The target is a Sel1 repeat family protein from Alphaproteobacteria, possibly a single domain of it. Its binding site is largely helical, and the binder is a nanobody of 117 residues.

Target sequence: MGERIDTFVNDCQTKAEKGVAESQYDRGLLYSIGKGVPRDYVAAHKWFNLAAMCGMPEARDLRAELAGQMTKEDVAEAVRQARAWLATDLVCPVESGPSPELGLAHF

Starting nanobody: EVQLVESGGGLVQPGGSLRLSCVGSGRISRKKAMGWYRQAPGQEPEFLARITPLENTKYADSVKGRFTISRDLAKSTVYLQMDYLKPEDTAVYYCNAESFRNGAEAWGQGTQVTVSS

Computed backbone of the complex, before any changes:
Amino acid sequence: MGERIDTFVNDCQTKAEKGVAESQYDRGLLYSIGKGVPRDYVAAHKWFNLAAMCGMPEARDLRAELAGQMTKEDVAEAVRQARAWLATDLVCPVESGPSPELGLAHF
Amino acid sequence: EVQLVESGGGLVQPGGSLRLSCVGSGRISRKKAMGWYRQAPGQEPEFLARITPLENTKYADSVKGRFTISRDLAKSTVYLQMDYLKPEDTAVYYCNAESFRNGAEAWGQGTQVTVSS
Repeated sequence: MGERIDTFVNDCQTKAEKGVAESQYDRGLLYSIGKGVPRDYVAAHKWFNLAAMCGMPEARDLRAELAGQMTKEDVAEAVRQARAWLATDLVCPVESGPSPELGLAHF
Repeated sequence: EVQLVESGGGLVQPGGSLRLSCVGSGRISRKKAMGWYRQAPGQEPEFLARITPLENTKYADSVKGRFTISRDLAKSTVYLQMDYLKPEDTAVYYCNAESFRNGAEAWGQGTQVTVSS
């Protein structure tokens, strides 16, 4: 367990849960490759969905690539979980603010 | 604009190994497929290997089993590990970034690899 990867994973998880789109994207990558966390394509797909909605459209491309590696059952589950998530609270809470590169509120 | 910088080239004896690095700006290796190509004088560029952001890999038949592409996610760096090098591997090695739809979007300046006694 390297200190550098563990620090990256922990920081990424904290920021992703606060709505930082780039960290949501990175969390999707970590779950998709199983680095620092067990591989979980359903979780990865969900986090790419959140990142795309919160200002990181590149996540749509990764979601599509990931779906090509998933079973049809897993894709259906990931879609169902993403829809359930979107039906709840705000998808992009701004408590941590916009991502540094998005910065729309402070132009 | 994406900037890519290759490093790790040099002179090596036949049978030796080298590891090339490619560092891209803007966290490009997290967002786009990254590839390695080489070009010897008077020849067309040759595809060697490609890695996607999800770490799916593809290799040219000519290097399969000897070359390995990999990535350090935290450092935004892509590597090409080259083992069992032959004089025929002598070339300038380039990394590139590719979109899923439009092919190569950026190229590095290249790093020379020379395999000679």

Residues are numbered sequentially along each chain, without an antibody numbering scheme. All structures and effects described here are a model's predictions, plausible but unverified by experiment.

The site combines the target's hydrophobic Y25, L29, I33, F48, M56, L62 and L66 with its acidic E22, D26, E58, D61 and E65. The nanobody meets it with all three CDR loops and a stretch of framework. Each round edits the baseline, the best design so far, and is compared with it.

The first round tests K31D+E55L. The binder's K31, in CDR1, rests against the target's M56, and its E55, in CDR2, against the target's I33. Model output for the pair indicates impaired binding. D31 only grazes the target's Y25 and M56, while L55 keeps the I33 contact. Elsewhere, CDR3 gains contacts, but the binder's R27 loses its salt bridge to the target's E22. An aspartate may be unwelcome near so acidic a surface, although either edit could be responsible.

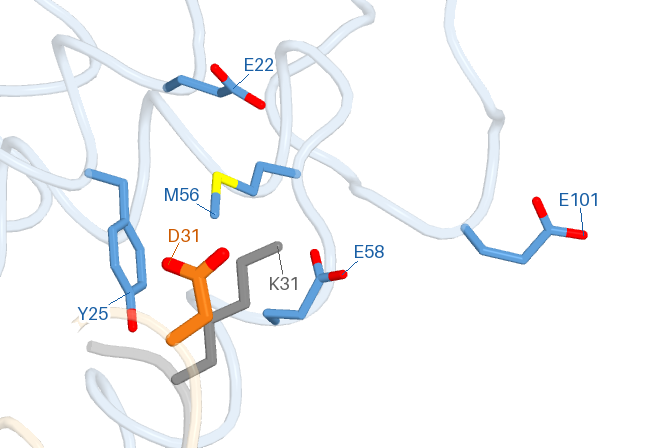
K31D near the target's Y25 and M56, with the old side chain in gray, the new one in orange and target residues in blue. Throughout, dashed lines are the polar contacts of just the one model drawn; only those that persist from model to model count as bonds in the text.

The second round tests R27S+L54Y. In CDR1, R27 forms salt bridges with the target's E22 and D26; in CDR2, L54 lies against the target's F48, E65 and L66. These edits are predicted to render the binder far less potent, and the model cannot place it reliably. Serine gives up the charge pairing and tyrosine may crowd its surroundings, but this round alone cannot separate the two effects.

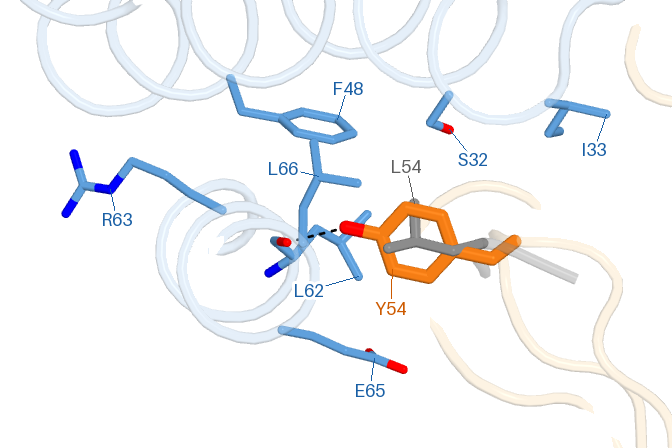
L54Y among the target's F48, L62, E65 and L66.

The third round, R27S+L54I, replaces the same salt-bridging arginine and the same leucine beside the target's F48. With these edits, the binder is expected to hold the target more firmly, and both enter the baseline. S27 has no lasting contact, but the binder's R30 takes over the salt bridge to the target's E22. I54 keeps leucine's partners and adds the target's S32 and L62, suggesting that its branched shape fits this mostly hydrophobic pocket. The gain cannot be divided between the edits, but since the second round shares R27S, that loss points to the tyrosine.

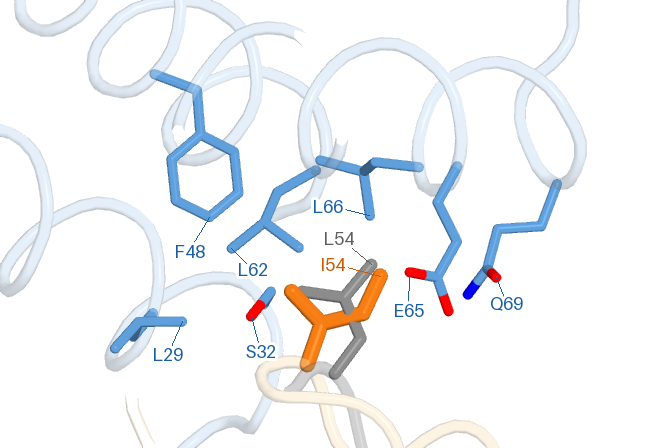
L54I with the target's S32, F48, L62, E65 and L66.

The fourth round makes the single edit E55V, where the glutamate touches the target's I33. The model indicates impaired binding. Valine still touches I33, while the salt bridge between the binder's R30 and the target's E22 disappears. A hydrophobic neighbour evidently does not guarantee that a hydrophobic replacement helps, and the local contacts do not explain why.

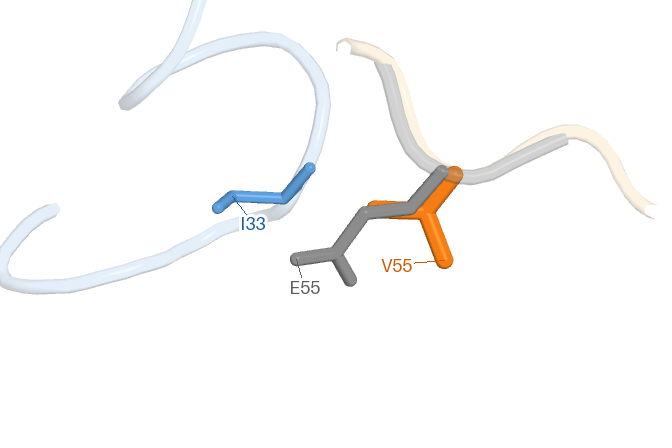
E55V beside the target's I33.

The fifth round, E55R+F100L, reverses the charge beside the target's I33 and shrinks the CDR3 phenylalanine that covers the target's D61 and L62. The combination is predicted to render the binder much less potent, with no dependable binding arrangement. Leucine offers less surface than the aromatic ring, and the charge reversal may disturb CDR2; either could contribute.

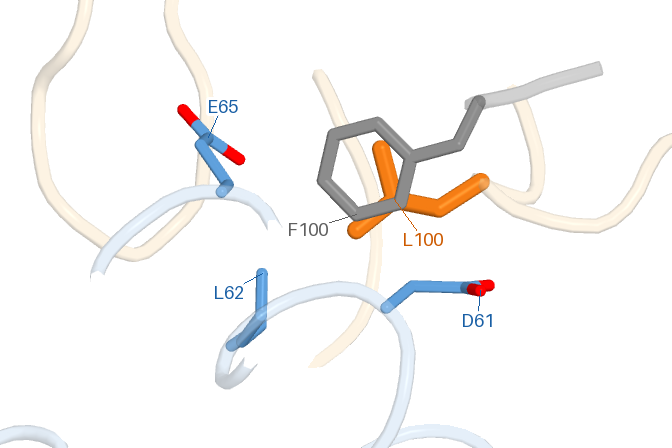
F100L near the target's D61, L62 and E65.

The sixth round, E55W+F100N, again alters the binder's contacts with the target's I33 and with its D61 and L62. With this pair, the binder is expected to hold the target less firmly. W55 retains I33, whereas N100 merely brushes D61 and loses L62. A small polar side chain plausibly cannot replace the ring's broad contact, though the tryptophan may share the cost.

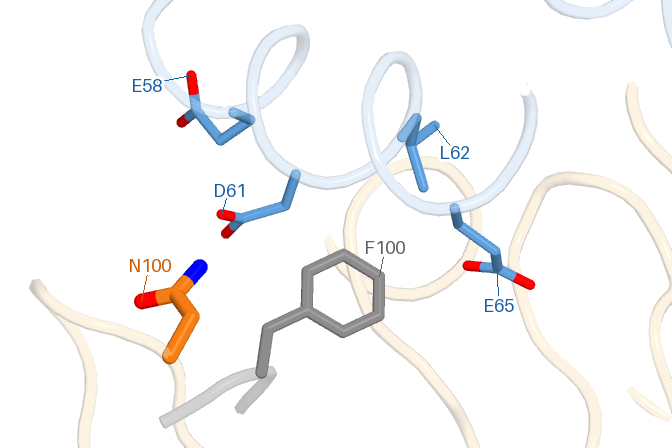
F100N near the target's D61 and L62.

The seventh round tests K32R, at a CDR1 lysine with no consistent target contact. Model output shows essentially unaltered binding, and the edit is not kept. The arginine also finds no steady partner, which probably explains the indifference. A new hydrogen bond from the binder's R101 to the backbone of the target's P57 brings no clear benefit.

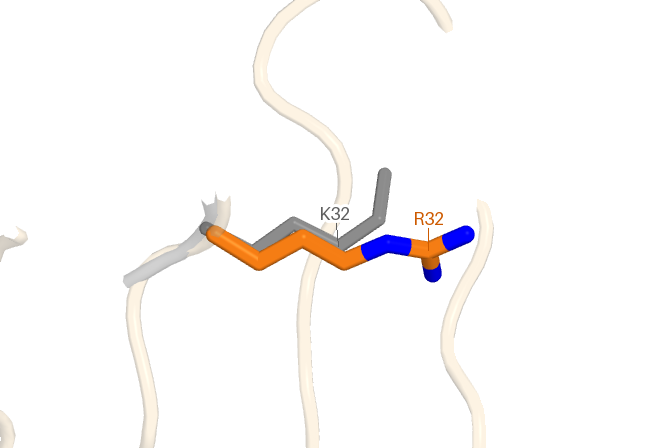
K32R, with no target residue close enough to be drawn.

The eighth round tests R30T+N56Q. The binder's R30 pairs with the target's E22 and D26, touches its L29 and makes a backbone hydrogen bond with its Y25. In CDR2, N56 hydrogen-bonds to the target's E65 and Q69. The edits are predicted to render the binder far less potent, and its position becomes uncertain. Threonine has neither arginine's charge nor its reach, and glutamine moves the amide one carbon outward, so both polar attachments may suffer.

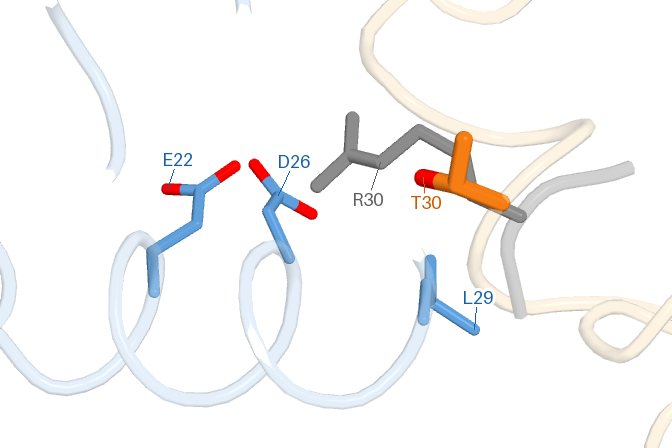
R30T near the target's E22, D26 and L29.

The ninth round tests P53G, at the CDR2 proline that sits against the target's L62. With glycine, the binder is expected to hold the target much less firmly, and no reliable complex emerges. The edit removes both a nonpolar contact and a restraint on the backbone, which may loosen the loop carrying the binder's I54.

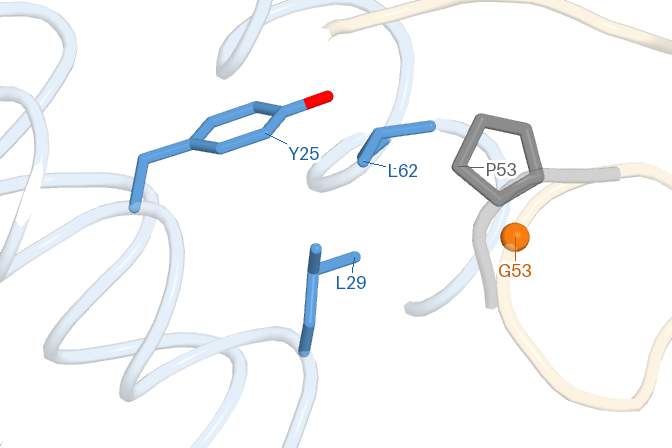
P53G, laid onto the earlier design's pose, near the target's Y25, L29 and L62.

The tenth round, P53M, replaces the same proline at the target's L62 with a long hydrophobic side chain. The model indicates severely impaired binding, again without a trustworthy placement. Since methionine supplies nonpolar surface and glycine takes up no room, the shared loss suggests that proline's compact, rigid ring is what matters.

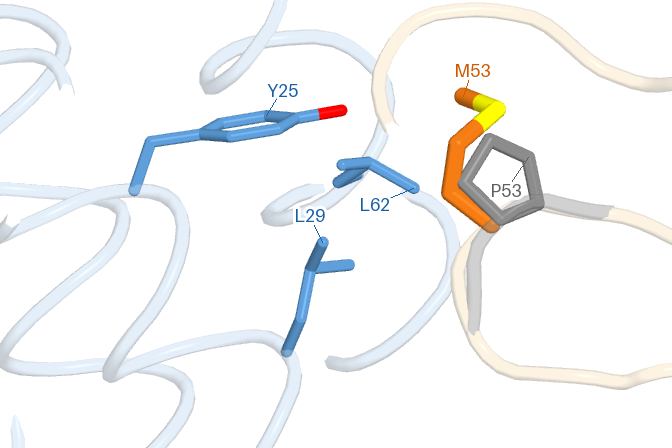
P53M near the target's Y25, L29 and L62.

The eleventh round tests I54P+F100L. The binder's I54 fills the pocket formed by the target's S32, F48, L62, E65 and L66, and its F100 covers the target's D61 and L62. The pair is predicted to render the binder far less potent, leaving its orientation unresolved. A second consecutive proline could distort CDR2 and underfill the pocket. F100L has now accompanied two large losses, but in neither is it tested alone.

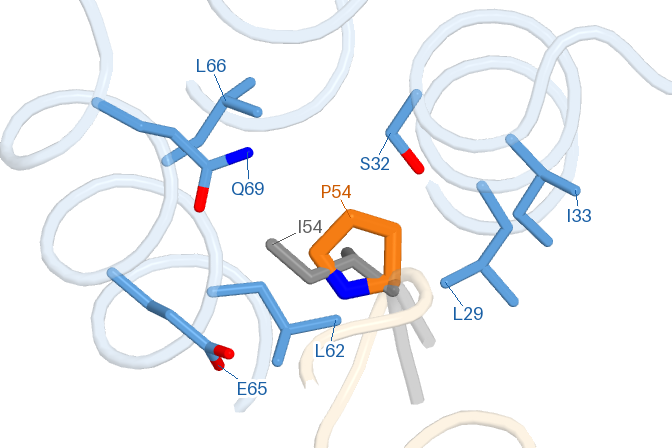
I54P, laid onto the earlier design's pose, near the target's S32, L62, E65 and L66.

The twelfth round tests K31F, at the CDR1 lysine touching the target's M56. With phenylalanine, the binder is expected to hold the target more firmly, and the edit joins the baseline. F31 itself makes no persistent contact; instead, the nanobody shifts. Its S29 forms a backbone hydrogen bond with the target's Y25, and its F100 reaches the target's E58. The binder's R30 now lies against Y25 and keeps its bridge to the target's D26, but gives up E22, L29 and its own backbone bond. The benefit seems indirect, perhaps arising from how CDR1 is seated.

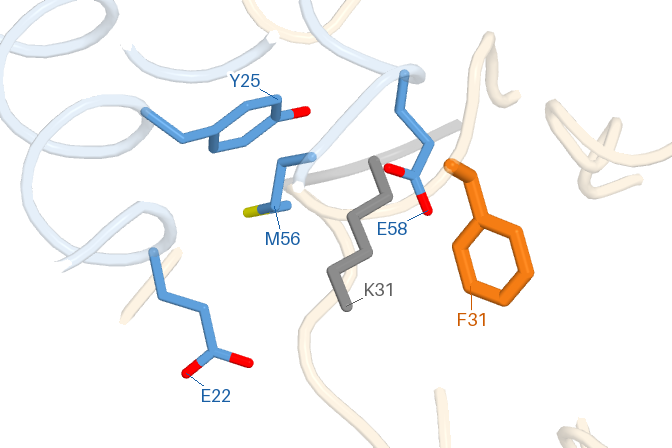
K31F near the target's E22, Y25, M56 and E58.

The thirteenth round makes two conservative edits, R30K+I54V. R30 engages the target's Y25 and D26, and I54 its S32, F48, E65 and L66. Model output indicates greatly impaired binding. K30 turns to the target's E22 and M56, abandoning Y25 and D26. V54 keeps the pocket contacts and touches the target's L62, while the binder's R101 gains a salt bridge to the target's E58. Lysine lacks arginine's flat guanidinium group and valine may fill the pocket less fully, but the contacts do not readily explain so large a loss.

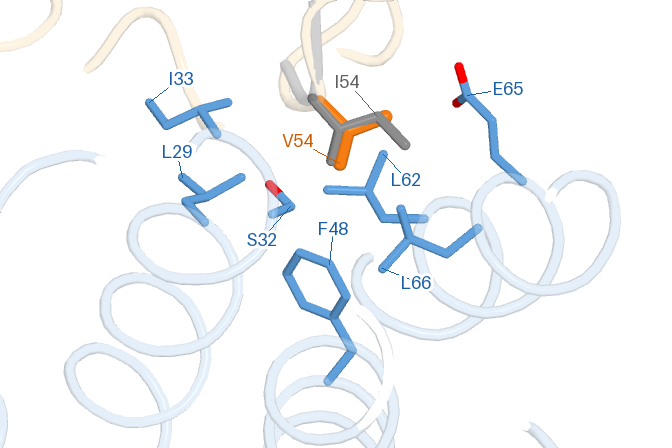
I54V among the target's S32, F48, L62, E65 and L66.

The fourteenth round tests I54W, at the isoleucine lodged against the target's S32, F48, E65 and L66. Tryptophan is predicted to render the binder much less potent, and the model settles on no clear arrangement. Together with the earlier tyrosine, this suggests a pocket too confined for large aromatic rings.

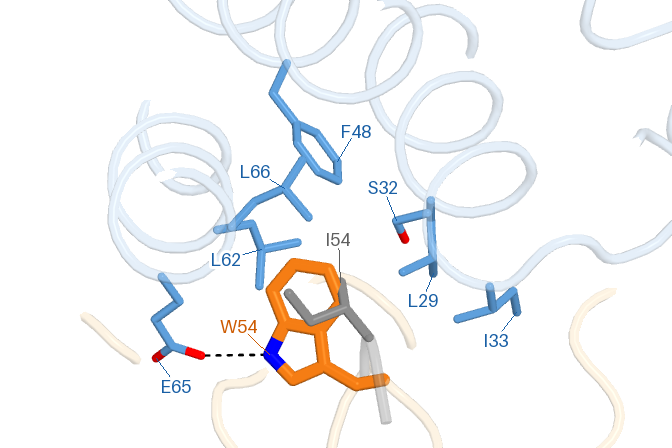
I54W with the target's S32, F48, L62, E65 and L66.

The fifteenth round, I54R, puts a positive charge in place of that isoleucine, whose neighbours include the target's F48 and E65. With arginine, the binder is expected to hold the target far less firmly, and it cannot be positioned with confidence. Although E65 is a potential partner, a long, charged side chain probably suits the hydrophobic pocket poorly.

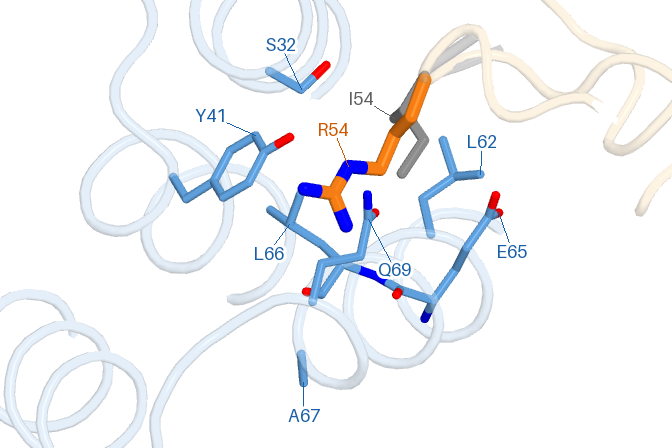
I54R, laid onto the earlier design's pose, near the target's S32, L62, E65 and L66.

The sixteenth round returns to K32R, on a baseline where the lysine lightly touches the target's D61. The model indicates improved binding, and the edit is kept. R32 forms a salt bridge with the target's E65, which the binder's T52 and N56 also engage. The shift that accompanied K31F probably brings this glutamate within reach, showing how an edit that is neutral in one background can help in another.

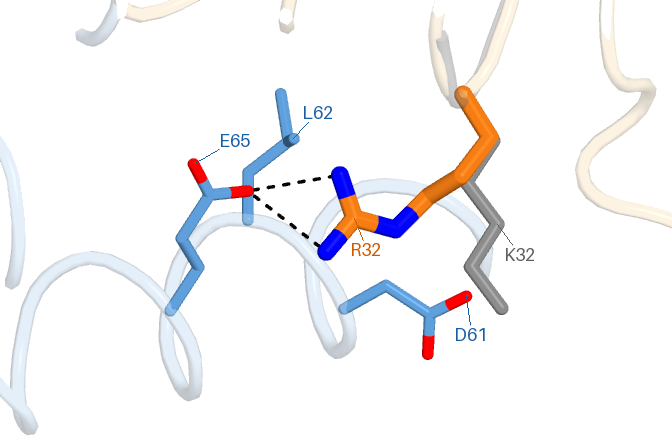
K32R near the target's D61, L62 and E65.

The best design therefore carries R27S+K31F+K32R+L54I. It is predicted to bind far better than the starting nanobody, and its interface is modelled with confidence.

Final nanobody: EVQLVESGGGLVQPGGSLRLSCVGSGSISRFRAMGWYRQAPGQEPEFLARITPIENTKYADSVKGRFTISRDLAKSTVYLQMDYLKPEDTAVYYCNAESFRNGAEAWGQGTQVTVSS

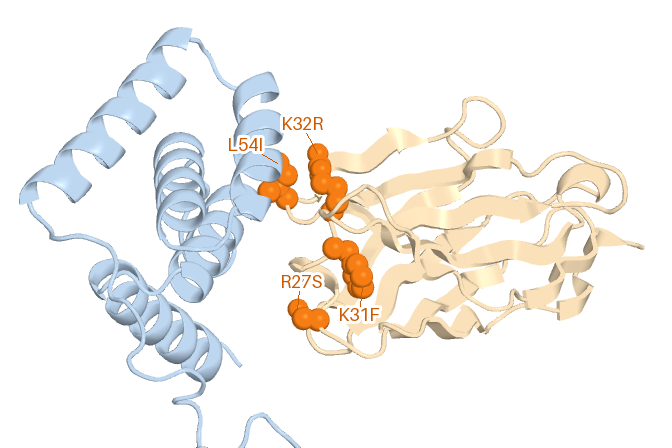
The final complex, with the target in pale blue, the binder in pale orange and side chains that differ from the start as orange spheres.

Against this target, the predictions favor a compact hydrophobic centre flanked by polar attachments. The binder's position 54 does best with isoleucine against the target's F48 and L66, beside a proline at 53 that meets the target's L62. The target's E65 is served by hydrogen bonds from the binder's T52 and N56 and a salt bridge from its R32. Arginine at the binder's position 30 engages the target's Y25 and D26, and phenylalanine at 100 covers the target's E58, D61 and L62, although both were changed only alongside other edits. Phenylalanine at 31 appears to help indirectly, the salt bridges of position 27 are dispensable, and no design replacing E55 improves on the baseline. The predictions argue most clearly against replacing the binder's P53 or putting a large aromatic or long, charged side chain at its position 54.